The site on MoaD, a molybdopterin synthase subunit from an unclassified Nocardiopsis, posed a problem of mixed chemistry. Small nonpolar side chains on a helical surface lay among acidic and basic residues, so a binder had to cover the former while accommodating charges of both signs.

The target sequence: MRVTVHLTSVLRVDAEGATHVPLEVEDGTELRGVLDALAARHPGLDRRIRDEQGALRRYVNVFVDQDECRSVGGLEAPVHDGSDVRLLPSVAGG

The starting binder, a 118-residue nanobody: EVQLVESGGGLVQAGGSLRLSCAASGSISEKSIRRWYRQAPGKQRELVASIYYNGRTYYVDSVKGRFTISRDNAENTLYLQMNSLKPEDTAVYYCWDLNVGPIVIRYWGQGTQVTVSS

Predicted starting complex, target first:
């Protein structure tokens, strides 16, 4: 299944300037698996999103389509073919 | 398809050492990420260590300085050297591989038991 990860400007510096990353993953892959595939493409980006234990950093919001992931299972949130995953760091005045 | 088989687990006294191995059957992609996870009874599976294709490694804080992840590309084998073992390291240890081909696929091993007695 195809999933597209969308990056805000602050994250693009760790993704070689990419605004989005198209990924092909197995059917039934959850959000954790999508982020693992992203980490394979951009290892430096993963550290911005997840800590050393692999948990989402509390200041990072991830949307699977219209749902903020913590409301639908966090890293276990379901993802489907054609989903858009948006990475939104919530740092306001950094 | 990739199959992962762990070995090297067992019973060891606190302060001891074990070396876990994970043999891969099939082709491992050059841009893979390989990891060790563990699951203690009644707990969720947790990441222990990662090694990226570029040689970078990451460890959970509780094992830093005691555990070392490494790989042998010629033998398609992943290792976890575990030193200064503690009872809280008792868990089933799982080998994990992210295969980066046209489709990105995650593979899990069957697990190997590590038991650390005081």
């Amino acid at each position: 299944m195809r999933v597209t990860v969308h990056l805000t400007s602050v994250l693009r510096v760790d993704a070689e300037g990419a605004t989005h990353v198209p990924l092909e993953v197995e059917d039934g892959t959850e959000l954790r698996g999508v982020l693992d595939a992203l980490a394979a493409r951009h290892p430096g980006l993963d550290r911005r999103i997840r800590d050393e234990q692999g948990a989402l950093r509390r200041y990072v919001n991830v949307f699977v389509d219209q749902d903020e992931c913590r409301s639908v299972g966090g890293l276990e949130a379901p993802v489907h073919d054609g989903s858009d995953v948006r990475l939104l760091p919530s740092v306001a005045g950094g | 398809e990739v199959q992962l088989v762990e070995s090297g687990g067992g019973l060891v006294q606190a302060g001891g050492s074990l070396r876990l191995s994970c043999a891969a059957s099939g082709s491992i992609s050059e841009k893979s990420i390989r990891r060790w996870y563990r699951q203690a009874p009644g707990k969720q599976r947790e990441l222990v260590a990662s090694i990226y294709y570029n040689g970078r490694t990451y460890y959970v804080d509780s094992v830093k300085g005691r555990f070392t992840i490494s790989r042998d590309n010629a033998e398609n084998t992943l290792y976890l050297q575990m030193n200064s073992l503690k009872p809280e390291d008792t868990a089933v240890y799982y080998c994990w591989d992210l295969n980066v081909g046209p489709i990105v696929i995650r593979y899990w091993g069957q697990g190997t038991q590590v038991t650390v007695s005081s």

Residues are numbered sequentially along each chain, without an antibody numbering scheme. All structures and binding effects here were predicted by a model, and experiments might show something different.

## Round 1: Y53M

In the binder's CDR2, Y53 rested against the target's P43. Replacing it with methionine was predicted to impair binding severely, and the starting design remained the current lead. The model could not place the mutant reliably. A flexible chain may have been a poor substitute for a ring lying against proline.

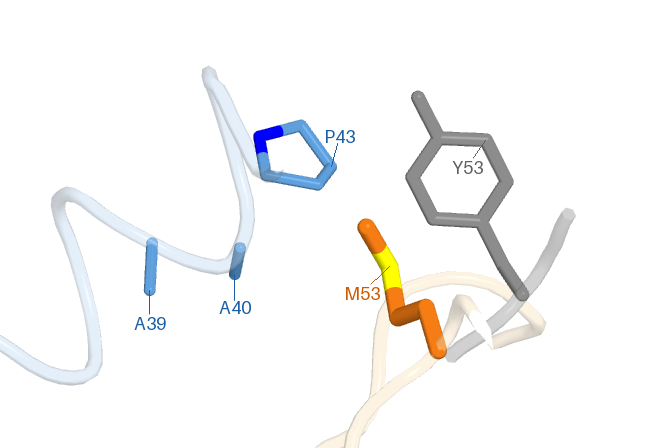
Y53M near the target's A39, A40 and P43, with the old side chain in gray, the new one in orange and target residues in blue. The close-ups each come from a single predicted structure, whose polar contacts are dashed; some don't hold up in repeat predictions, and the text doesn't count them.

## Round 2: I103R

The binder's I103, in CDR3, lay along the target's E24, V25 and E26. Arginine here brought a large predicted loss, with no dependable pose. Although a positive charge might seem suited to two glutamates, the position probably needed isoleucine's branched, nonpolar shape.

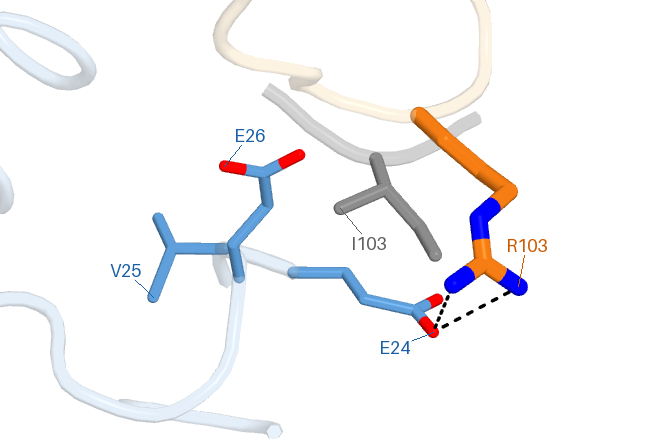
I103R beside the target's E24, V25 and E26.

## Round 3: P102S

Next door in CDR3, P102 only grazed the target's E24. The serine mutant was less likely to bind, by the model, and its placement was uncertain. So slight an original contact did not explain the loss.

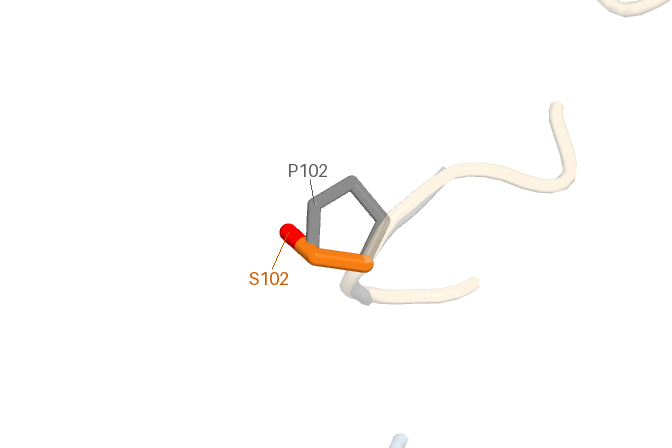
P102S, with no target residue close enough to be drawn.

## Round 4: R106N

R106 of CDR3 formed a salt bridge with the target's E30 and leaned on G33. Predicted binding fell sharply with asparagine. No trustworthy complex emerged, but the mutation removed both charge and reach, and either could have mattered.

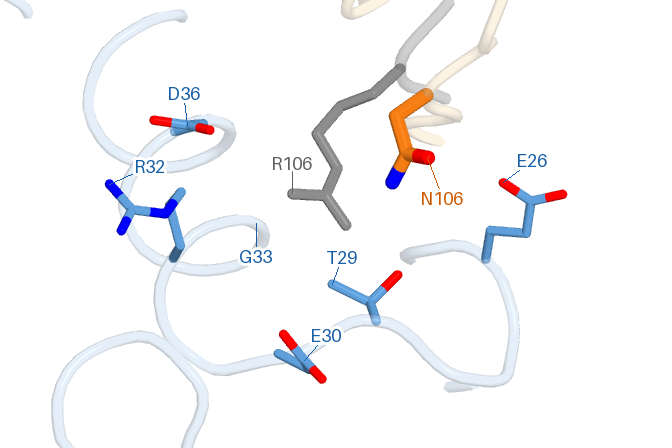
R106N with the target's E26, T29, E30, R32, G33 and D36.

## Round 5: Y58F

In CDR2, Y58 packed against the target's R47 and hydrogen-bonded to it. Removing its hydroxyl left predicted binding about the same, and the current lead was kept. F58 touched R47 and E52, while the binder's R56 settled against R47 and its D61 came near the like-charged E52. The hydrogen bond appeared dispensable.

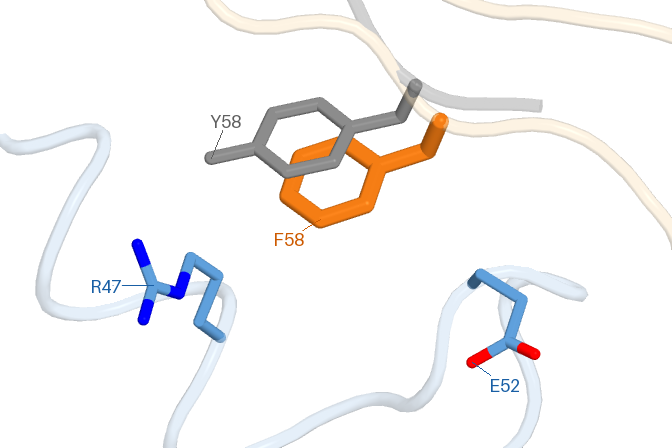
Y58F beside the target's R47 and E52.

## Round 6: R106Q

Glutamine was tried in place of the binder's R106, the partner of the target's E30 and G33. The result was a large predicted loss, again without a reliable pose. An amide one carbon longer than asparagine was apparently no substitute for arginine's long, charged side chain.

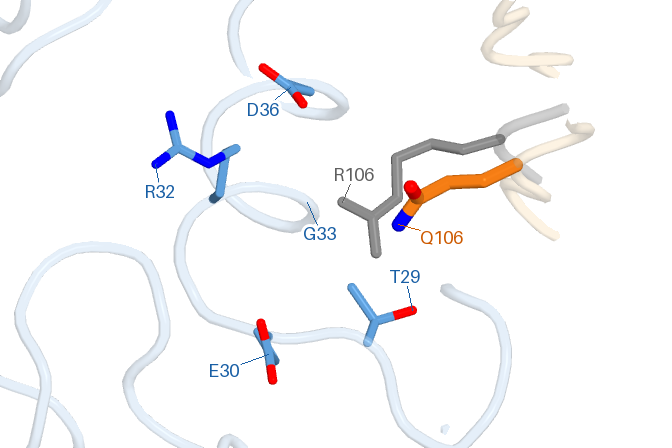
R106Q with the target's T29, E30, R32, G33 and D36.

## Round 7: Y58R

The binder's Y58, with its packing and hydrogen bond to the target's R47, was changed to arginine. This was predicted to improve binding, and the mutant became the current lead.

R58 formed a salt bridge with the target's D46, packed against R47 and E52, and hydrogen-bonded to the backbone of R50 and D51. The binder's N54 also gained contact with P43. A guanidinium group can donate hydrogen bonds in several directions, which probably outweighed repulsion from the target's nearby R57.

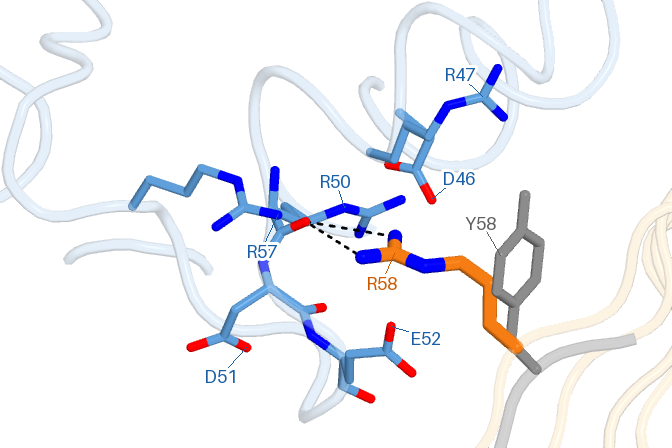
Y58R among the target's D46, R47, R50, D51, E52 and R57.

## Round 8: Y52V

The binder's Y52, in CDR2, lay on the target's P43 and hydrogen-bonded to D46. With valine there, the design was far less likely to bind, by the model, and no pose could be trusted. Short and nonpolar, valine presumably could not span both partners.

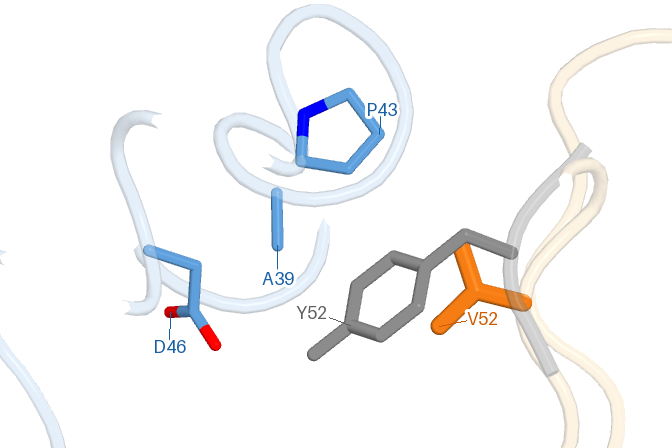
Y52V near the target's A39, P43 and D46.

## Round 9: Y53S

Serine replaced the binder's Y53, whose ring sat against the target's P43. A predicted gain followed, making Y58R+Y53S the current lead.

S53 only brushed the target's A40 and P43, but the binder's Y52 now packed against D46. Its R106 gave up the salt bridge to E30 and gained a backbone hydrogen bond to E26, so that bridge was evidently not essential in this design. Unlike methionine earlier, a small residue may have left room for the interface to settle.

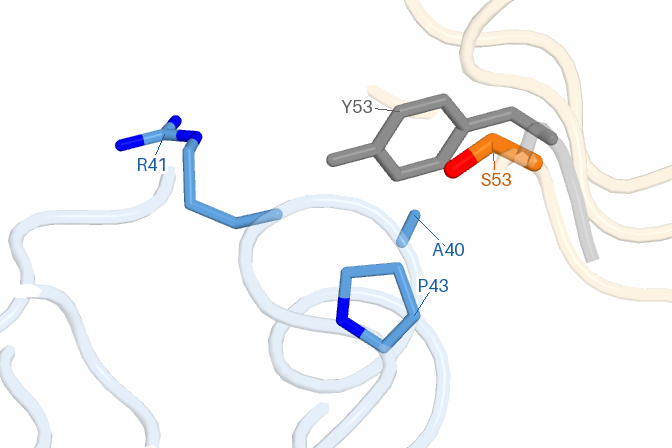
Y53S near the target's A40, R41 and P43.

## Round 10: R58V

The binder's R58, which paired with the target's D46 and contacted R47, E52 and the R50 backbone, was cut back to valine. The model predicted impaired binding. V58 touched only E52, and packing was also lost between the binder's Y52 and D46 and between its W96 and D36. Removing the polar anchor seemed to loosen the wider interface.

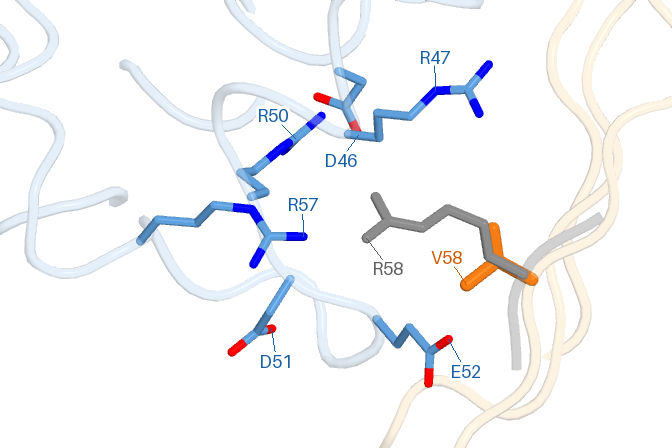
R58V among the target's D46, R47, R50, D51, E52 and R57.

## Round 11: P102R

Arginine was placed at the binder's P102, which scarcely reached the target's E24. Predicted binding was essentially unchanged, so the current lead stood. R102 was just as marginal and formed no salt bridge, a reminder that nearby opposite charges need not pair.

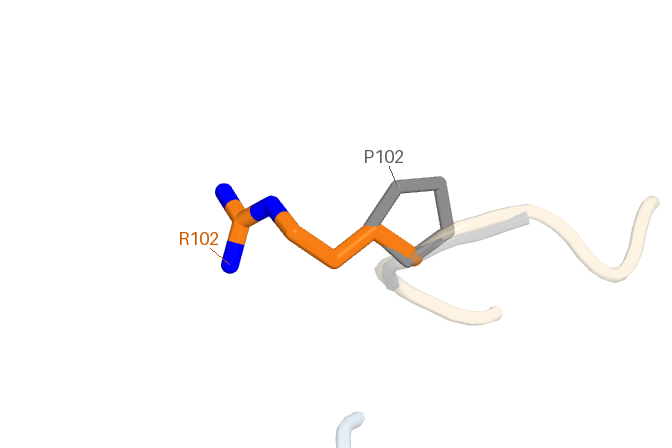
P102R, with no target residue near enough to appear.

## Round 12: Y52M

The binder's Y52, now packed on the target's P43 and D46 and hydrogen-bonded to the latter, was exchanged for methionine. This was predicted to impair binding greatly. M52 touched A39 and P43 but lost D46, and the binder's R58 lost its hold on R47 and the R50 backbone, although its R56 gained packing on R47. Together with valine, this suggested that nonpolar contact alone could not replace tyrosine's ring and hydroxyl.

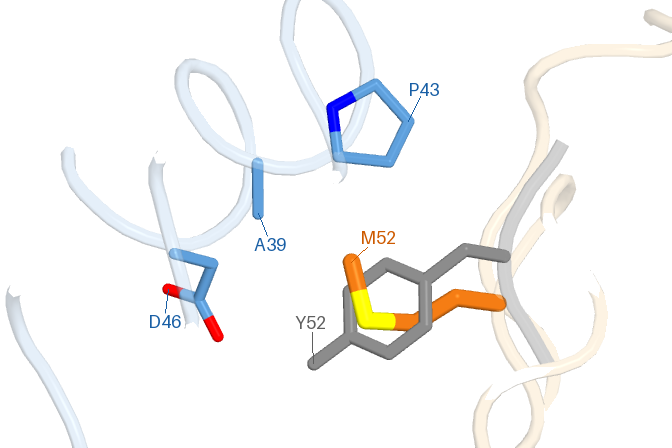
Y52M near the target's A39, P43 and D46.

## Round 13: V100L

V100 in CDR3 made only glancing contact with the target's A40. Enlarging it to leucine gave a predicted loss, even though L100 packed against A40 and R41. The contacts offered no clear reason, and more contact did not mean a better design.

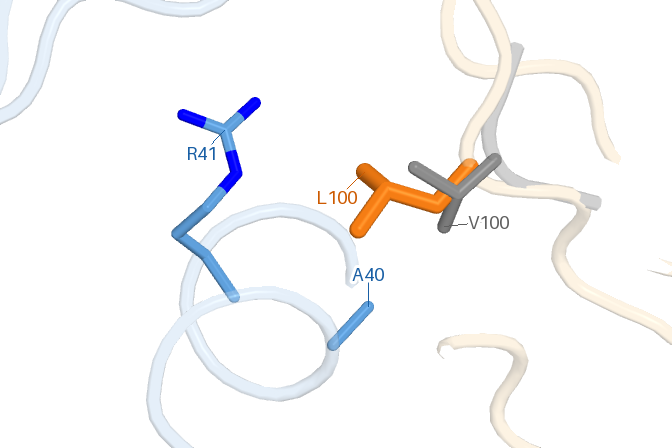
V100L beside the target's A40 and R41.

## Round 14: R58K

Lysine preserved the charge of the binder's R58, which engaged the target's D46, R47, E52 and the R50 backbone. The mutant was less likely to bind, by the model. K58 made the salt bridge, backbone hydrogen bonds and E52 contact, but did not pack against R47. Arginine's broad, flat end probably supplied something that charge alone could not.

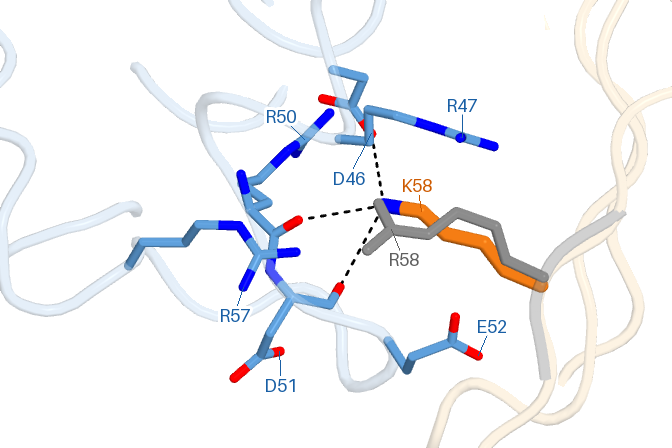
R58K among the target's D46, R47, R50, D51, E52 and R57.

## Round 15: I33L

In CDR1, I33 covered the target's A39 and A40. Its isomer leucine was predicted to improve binding, and Y58R+Y53S+I33L became the current lead. L33 packed against A40 alone, so added contact was not the explanation. Moving the branch point outward may have suited the helix surface better.

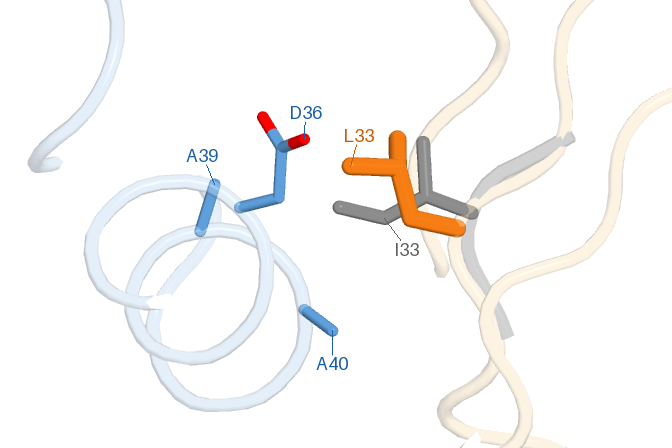
I33L near the target's D36, A39 and A40.

## Round 16: S53E

The binder's S53, lightly touching the target's A40 and P43, was changed to glutamate. The outcome was a predicted loss. E53 made the same faint contacts and found no charged partner. As with methionine, a longer side chain seemed unwelcome, and a carboxylate beside nonpolar residues may have added a desolvation cost.

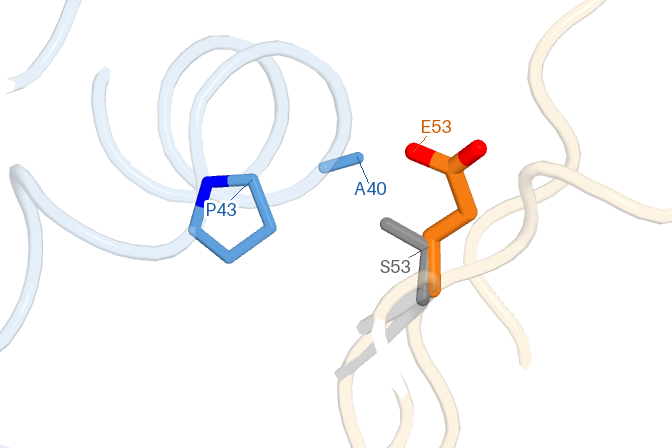
S53E beside the target's A40 and P43.

## Round 17: P102Y

Tyrosine was tried at the binder's P102, on the fringe of the target's E24. The model saw no appreciable change in binding, and proline was retained. Y102 hardly touched E24, and the binder's R58 lost its hydrogen bond to the D51 backbone. Why this position tolerated two large residues but not serine remained unexplained.

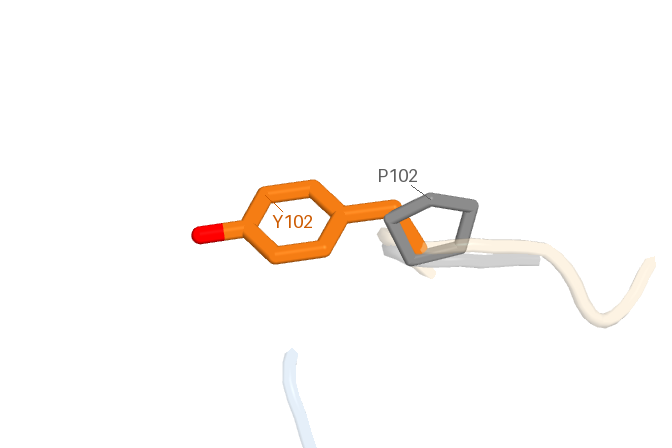
P102Y, with no target residue within drawing range.

## The final design

The best design carried I33L+Y53S+Y58R. It was far more likely to bind than the start, by the model, and its interface was predicted with confidence.

Its sequence: EVQLVESGGGLVQAGGSLRLSCAASGSISEKSLRRWYRQAPGKQRELVASIYSNGRTRYVDSVKGRFTISRDNAENTLYLQMNSLKPEDTAVYYCWDLNVGPIVIRYWGQGTQVTVSS

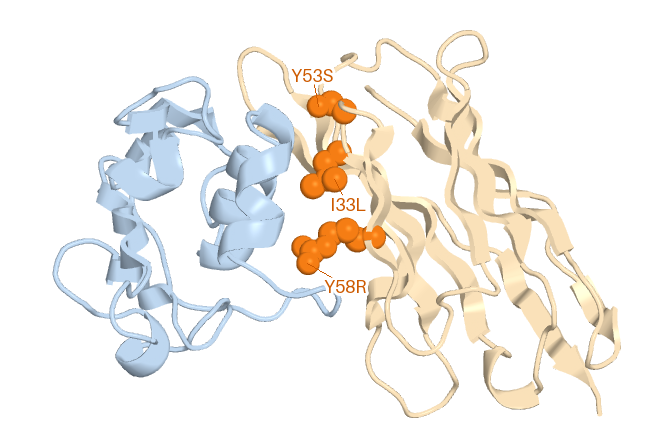
The final complex, with the target in pale blue, the binder in pale orange and side chains that differ from the start as orange spheres.

## What the target wanted

The predictions favored a polar anchor in CDR2, with tyrosine at binder position 52 and arginine at 58 both engaging the target's D46. R58 also reached the backbone of the adjoining loop. Position 53 did best with a small serine, and position 33 with leucine against the target's A40.

In CDR3, the model preferred nonpolar isoleucine at 103 along the target's strand and arginine at 106, even though the latter's salt bridge did not persist. The binder's R35, W96 and L98 gathered around the target's D36, and its V104 made a backbone hydrogen bond with E24, but these positions were never varied.

The predictions argued against valine or methionine at binder position 52, valine or even lysine at 58, long flexible side chains at 53, leucine at 100, serine at 102, arginine at 103 and neutral amides at 106. Throughout, they rewarded the shape and placement of a side chain more than added bulk or a matching charge alone.